A Nanobody Against an Anti-Sigma Factor Antagonist

Our target was an anti-sigma factor antagonist from Bacillota, possibly one domain of the full protein. The site we looked at spanned several strands, with the loops and helices beside them.

The target sequence: MGKMEETGIFEIREDCLLVHMPEEVDHHTTKSIRRLADHYLLDNRVQQIVFDFADTMFMDSSGIGLLSGRNARIACFGGRTIVINANPRIRKLLQIAGLQDQVCIMDEI

The starting nanobody, our binder: QVQLQESGGGLVQPGGSLRLSCAASGSISSMPLLGWYRQPPGKQREWVATIDSRGNTQYADSVKGRFAISRDNAKNTVYLQMNDLKPEDTAVYYCNAFRRREQSWGQGTQVTVSS

This is the structural model for those sequences.
Amino acid sequence: MGKMEETGIFEIREDCLLVHMPEEVDHHTTKSIRRLADHYLLDNRVQQIVFDFADTMFMDSSGIGLLSGRNARIACFGGRTIVINANPRIRKLLQIAGLQDQVCIMDEI
Amino acid sequence: QVQLQESGGGLVQPGGSLRLSCAASGSISSMPLLGWYRQPPGKQREWVATIDSRGNTQYADSVKGRFAISRDNAKNTVYLQMNDLKPEDTAVYYCNAFRRREQSWGQGTQVTVSS
């Protein structure tokens, strides 16, 4: 299994990569999340990546870029990006950024 | 864990149509995300279409305008209507249900588009 990272927790379940997002998603926290997500996307043939925002209170444009970039990568392999547990603020940020047309933002957990 | 079983695959000529069905062993009305994936010969499985609990649909660019996903919660069934089929649509098609960080896959149904 993957290691505990200071910015997130990664789990692999068959072809699904679960990423538990930290409380603040900004340019500092996205660095290691991006590196590790790219590692799993290349080495494990992931078909679904799930970003879990259950504990996330804040996200800036670095977080939007992280999601958009990882979605573009997994889409090249026929994969799908899913967002779960986004609070209303995070959901609105994703919608303003236009990500609701690129990723699946679930209404419920 | 819900069990899923696909049906409706077969051999069809280019330009033809098929309707795939996916029967679920339990209620799908509480399933926030249902979808279809396909695995072409020699390639990894790729996403085709998704439908959420509100009926919103999303499609891969390669099938947009030709395929339509739908759900019938009363029959616990997900459908994929495939029109204007092309040889590159040849694949094993899989039904998928996603809920609470878990997913379920069907056994797959073969679709072959060949003259």

Every structure and binding effect here came from computation, with nothing measured. Residues were numbered sequentially along each chain, without an antibody numbering scheme. Each candidate was built on, and compared with, the best design so far, which I call the baseline.

We began with Q58F, in the binder's CDR2. The starting design had no reliable placement on the target, so Q58 had no known contacts. The candidate was a poorer predicted binder. It found no settled position either, leaving no contacts to explain the difference.

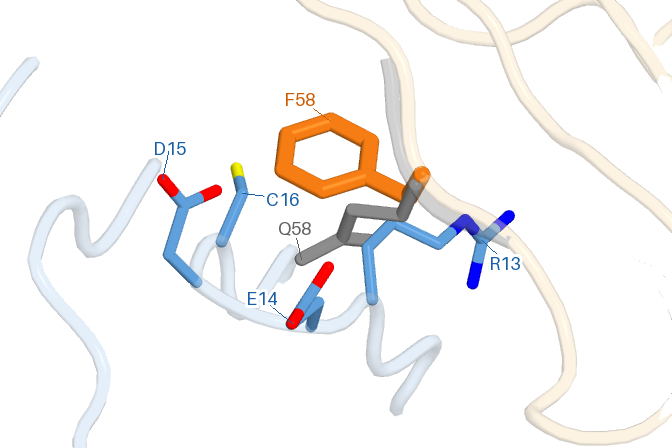
Q58F near target R13, E14, D15 and C16, with the old binder laid onto the new pose, the old side chain gray, the new one orange and target residues blue. In every panel, a dashed line is a polar contact in that particular model; the text goes by what most predictions agree on, which may be fewer bonds.

Next came M31K in CDR1 together with R101Y in CDR3, again with no earlier contacts to go on. Computed binding went up, and a well-defined complex appeared. Y101 lay against target R13, L18, I84 and I109 and hydrogen-bonded to target D52, while K31 only grazed target M106. Tyrosine plausibly suited this patch, with a ring for the greasy side chains and a hydroxyl for the acid, but neither mutation was tested alone. Both entered the baseline.

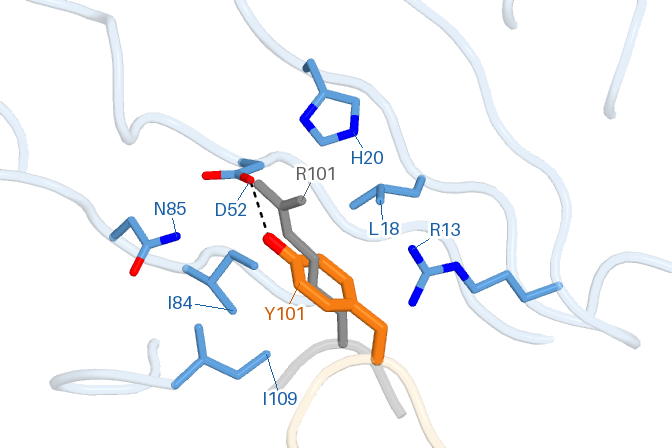
R101Y with target R13, L18, H20, D52, I84, N85 and I109.

Another pair combined L33V in CDR1 with F98K in CDR3. L33 had rested on target I82, C104 and M106, and F98 on target C16, V50, I82, M106 and I109. The modelled interaction got much weaker, and the binder lost its defined position. Both mutations altered side chains on one hydrophobic patch, so this candidate could not apportion the blame.

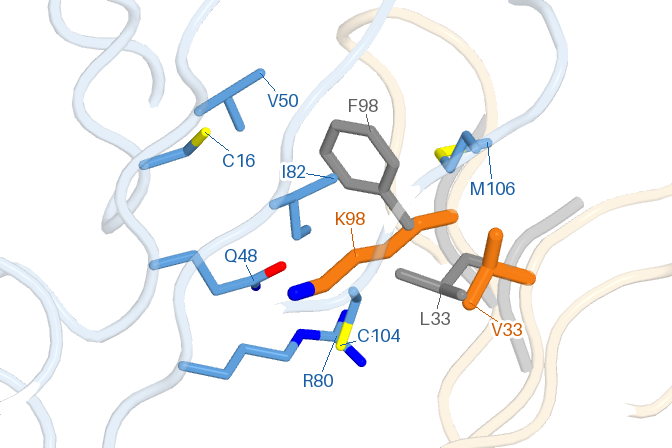
L33V and F98K, laid onto the baseline pose, with target C16, Q48, V50, R80, I82, C104 and M106.

L33V was then tried alone, shortening the leucine that touched target I82, C104 and M106. It was computed to be unfavorable, again with no dependable pose. Valine, one carbon smaller and branched nearer the backbone, probably could not reach as well.

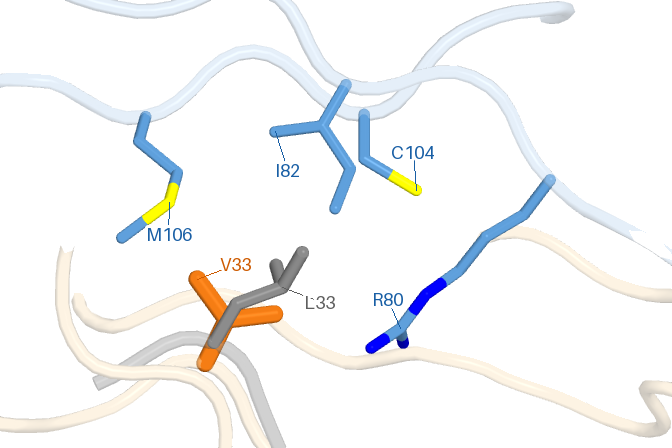
L33V, laid onto the baseline pose, with target R80, I82, C104 and M106.

In CDR2, S53R came with R54L. S53 had no consistent partner, while R54 formed a salt bridge with target D107 and sat near the like charge of target R91. Computed binding went down, and the placement became uncertain. The lost salt bridge or the bulk at 53 might have been responsible, but the two were not separated.

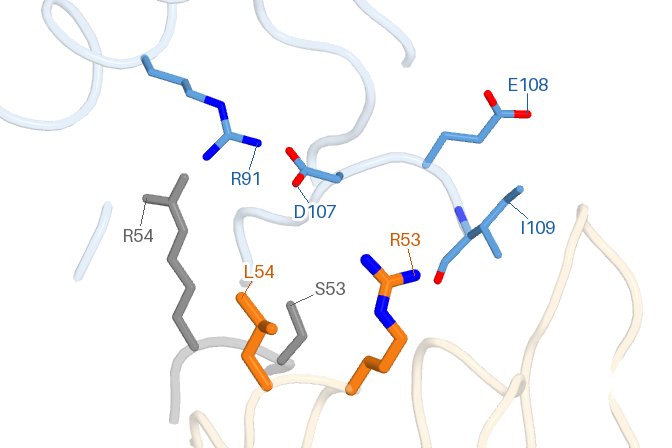
S53R and R54L with target R91, D107, E108 and I109.

L33F put an aromatic ring in place of the leucine lying on target I82, C104 and M106. This was predicted to destabilize the complex, and no clear pose remained. With both a smaller and a larger hydrophobic residue falling short, leucine's shape seemed to matter.

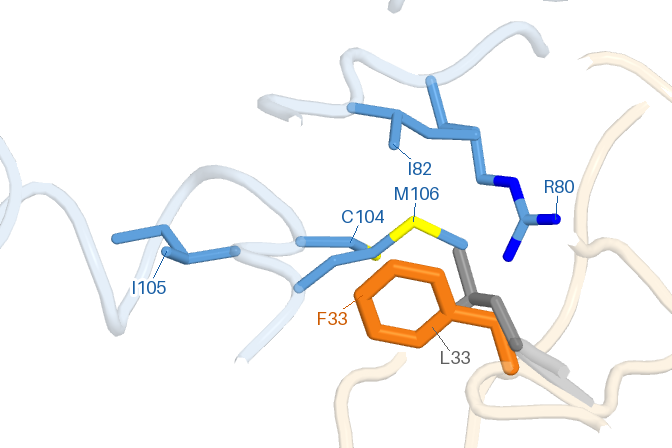
L33F with target R80, I82, C104, I105 and M106.

T50I changed a CDR2 threonine that hydrogen-bonded to target R80 and leaned on target C104. The result was a poorer predicted binder that could not be placed with confidence. Isoleucine kept the branched shape but lacked the hydroxyl, which suggested that the bond to R80 counted. The baseline stayed as it was.

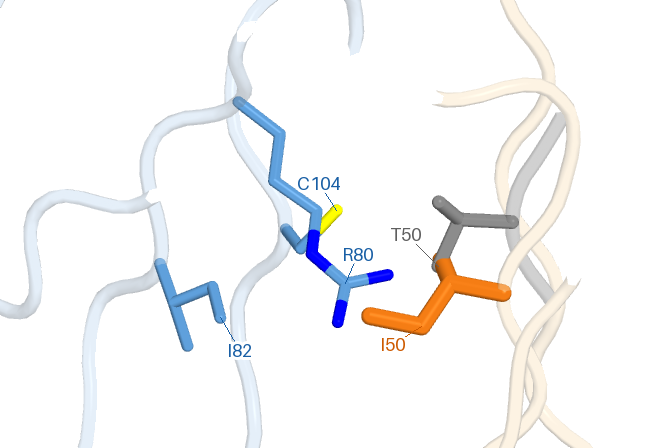
T50I with target R80, I82 and C104.

Q58N shortened a CDR2 glutamine that by now rested against target C104. The modelled interaction got stronger. N58 kept that contact and added hydrogen bonds to the backbone of target Q100 and D101, while the binder's framework residue E46 came up against target G78. Removing one methylene apparently put the amide at a better distance from the backbone. N58 joined the baseline.

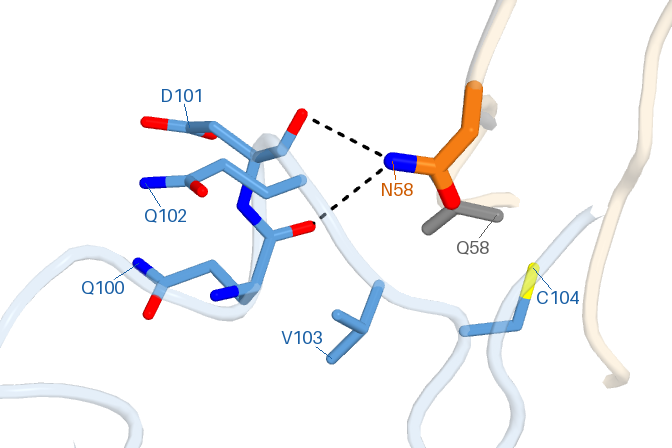
Q58N with target Q100, D101, Q102, V103 and C104.

F98K was then tested by itself, replacing the ring that covered target C16, V50, I82 and M106. Computed binding went down sharply, and the pose dissolved. Lysine likely offered too little flat hydrophobic surface while bringing a charge into a nonpolar patch.

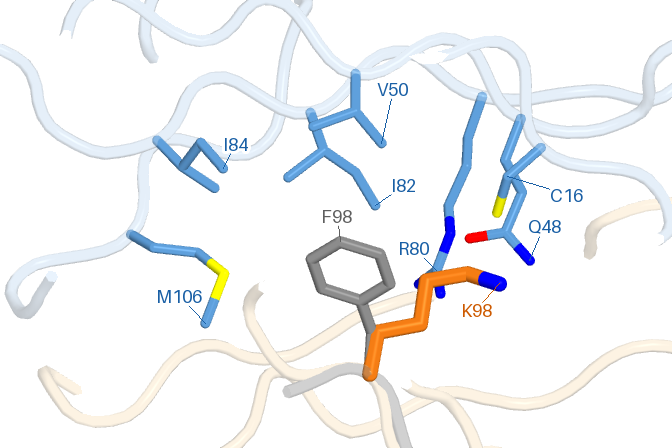
F98K, laid onto the baseline pose, with target C16, Q48, V50, R80, I82, I84 and M106.

F98L offered those same target residues an aliphatic side chain instead of the ring. It was computed to be highly unfavorable, with no reliable complex. So charge was probably not the whole story, and the patch appeared to need the breadth of phenylalanine.

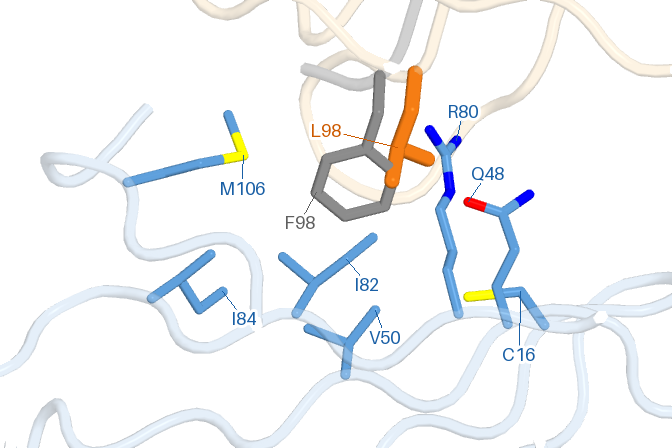
F98L with target C16, Q48, V50, R80, I82, I84 and M106.

N58E replaced the asparagine that bonded to the backbone of target Q100 and D101 and touched target C104. This made a far poorer predicted binder, with no clear docking position. Glutamate is longer, normally cannot donate a hydrogen bond to a backbone carbonyl, and may have been repelled by target D101.

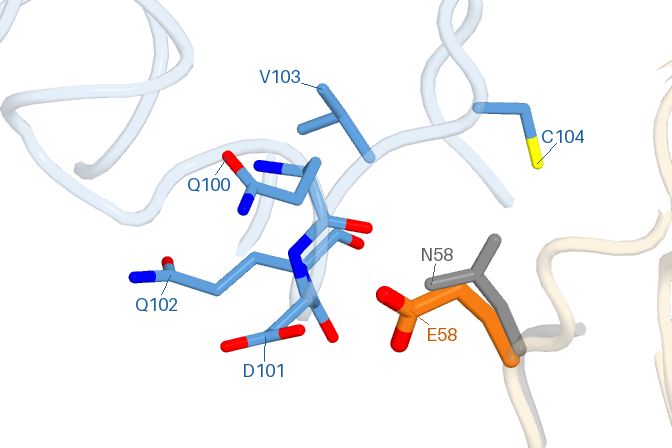
N58E, laid onto the baseline pose, with target Q100, D101, Q102, V103 and C104.

N58F swapped that same backbone-bonding amide for a ring. The modelled interaction got far weaker, and the pose was again unresolved. Phenylalanine could make none of those side-chain hydrogen bonds. Taken together, the variants at 58 pointed to a short, neutral, polar residue.

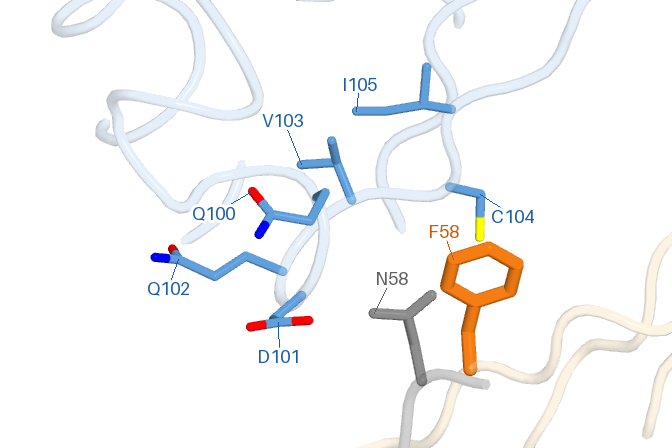
N58F with target Q100, D101, Q102, V103, C104 and I105.

D52N neutralized a CDR2 aspartate of the binder that only brushed target I105. It was predicted to stabilize the complex greatly. N52 hydrogen-bonded to the backbone of I105. Elsewhere, binder K31 met target E108, binder W47 met target C104, and binder R54 no longer sat close to target R91. The likely explanation was that a side chain of almost the same size could now donate a hydrogen bond, and no longer held a negative charge near target D107. This became the baseline.

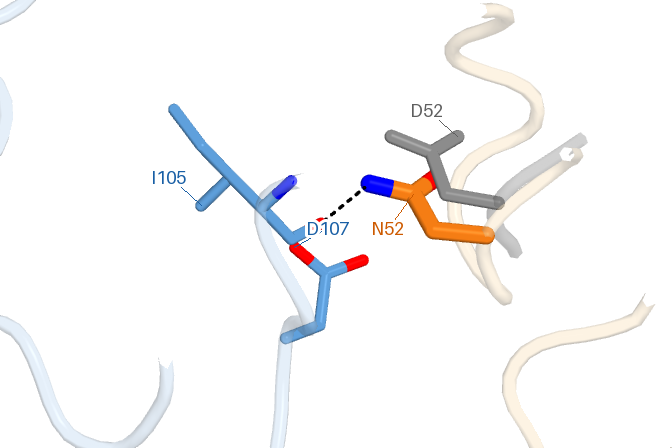
D52N with target I105 and D107.

R54D reversed the charge of the CDR2 arginine lying against target D107. Computed binding hardly moved. D54 still touched D107 and hydrogen-bonded to it through its own backbone, though two negative charges now sat close together. Those effects may have cancelled, or the charge here may have mattered little. The baseline kept R54.

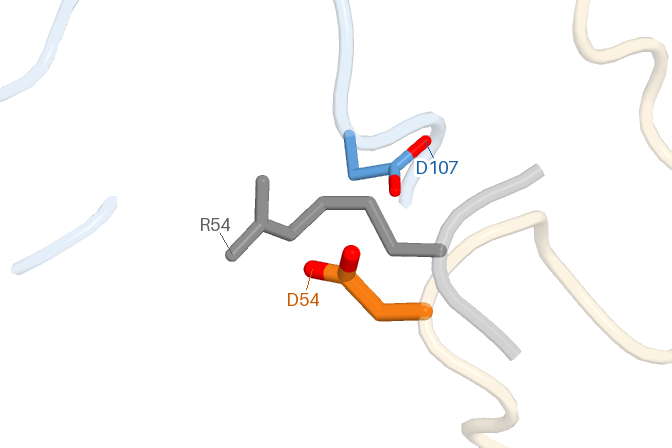
R54D with target D107.

S53K lengthened the neighboring serine, which made only glancing contact with target D107. The mutation was computed to be strongly unfavorable. Yet K53 lay on D107 and formed a salt bridge with target E108, and binder P32 and L33 gained contacts with target M106 and C104, respectively. Meanwhile binder K31 lost E108, and binder R54 moved near target R91 again. The loops may have been crowded, but the contacts did not explain so large a loss.

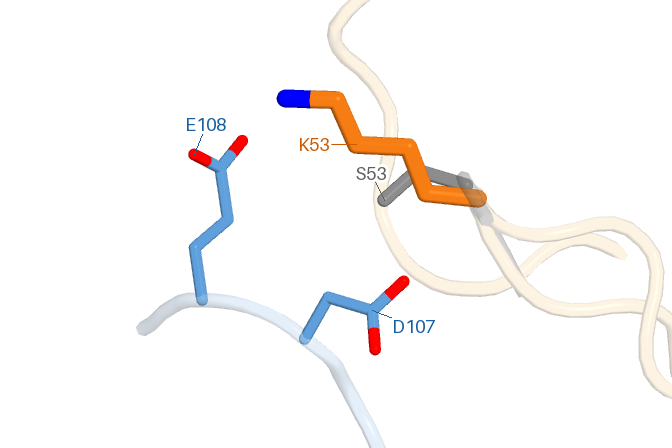
S53K with target D107 and E108.

In CDR3, R100N was paired with Q103N. Binder R100 had just skimmed target I109, and binder Q103 had hydrogen-bonded to target D15 and Q48. This candidate was a better predicted binder. N100 lightly touched target R13, while N103 kept the bond to Q48 and traded D15 for target R80. The shorter amide may have fitted better, and losing an arginine near R13 may have eased repulsion, but neither was isolated. Both were carried forward.

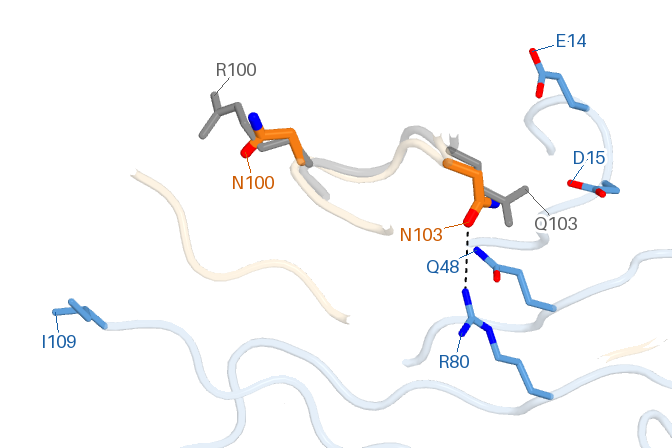
R100N and Q103N with target E14, D15, Q48, R80 and I109.

That candidate was the best overall, carrying M31K, D52N, Q58N, R100N, R101Y and Q103N. It was a far better predicted binder than the start, with a confidently modelled interface.

Its sequence: QVQLQESGGGLVQPGGSLRLSCAASGSISSKPLLGWYRQPPGKQREWVATINSRGNTNYADSVKGRFAISRDNAKNTVYLQMNDLKPEDTAVYYCNAFRNYENSWGQGTQVTVSS

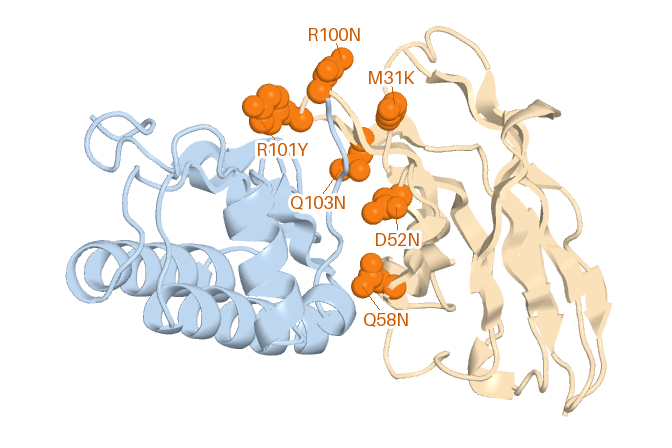
The whole final complex, with the target pale blue, the binder pale orange and side chains that differ from the start as orange spheres.

So what did this target want? The predictions favored a closely fitted hydrophobic center: binder F98 and L33 over the patch formed by target V50, I82 and M106, with Y101 alongside, resting on target L18 and I84 and bonding to target D52. Around it they favored short, neutral polar side chains. Binder N52 bonded to the backbone of target I105, and N58, in the final model, to that of target Q100 and V103. Target R80 collected hydrogen bonds from binder Y37, T50, N96 and N103, while the binder's framework residues Q44 to W47 held target Q47, F77 and G78.

The predictions argued against resizing L33, giving up the ring at 98 or the hydroxyl at 50, placing an acid at 52 or 58 or a ring at 58, and putting a long basic residue at 53. Position 54 tolerated either charge. At this site, matching shape and hydrogen-bonding to the target's backbone appeared to count for more than adding a salt bridge.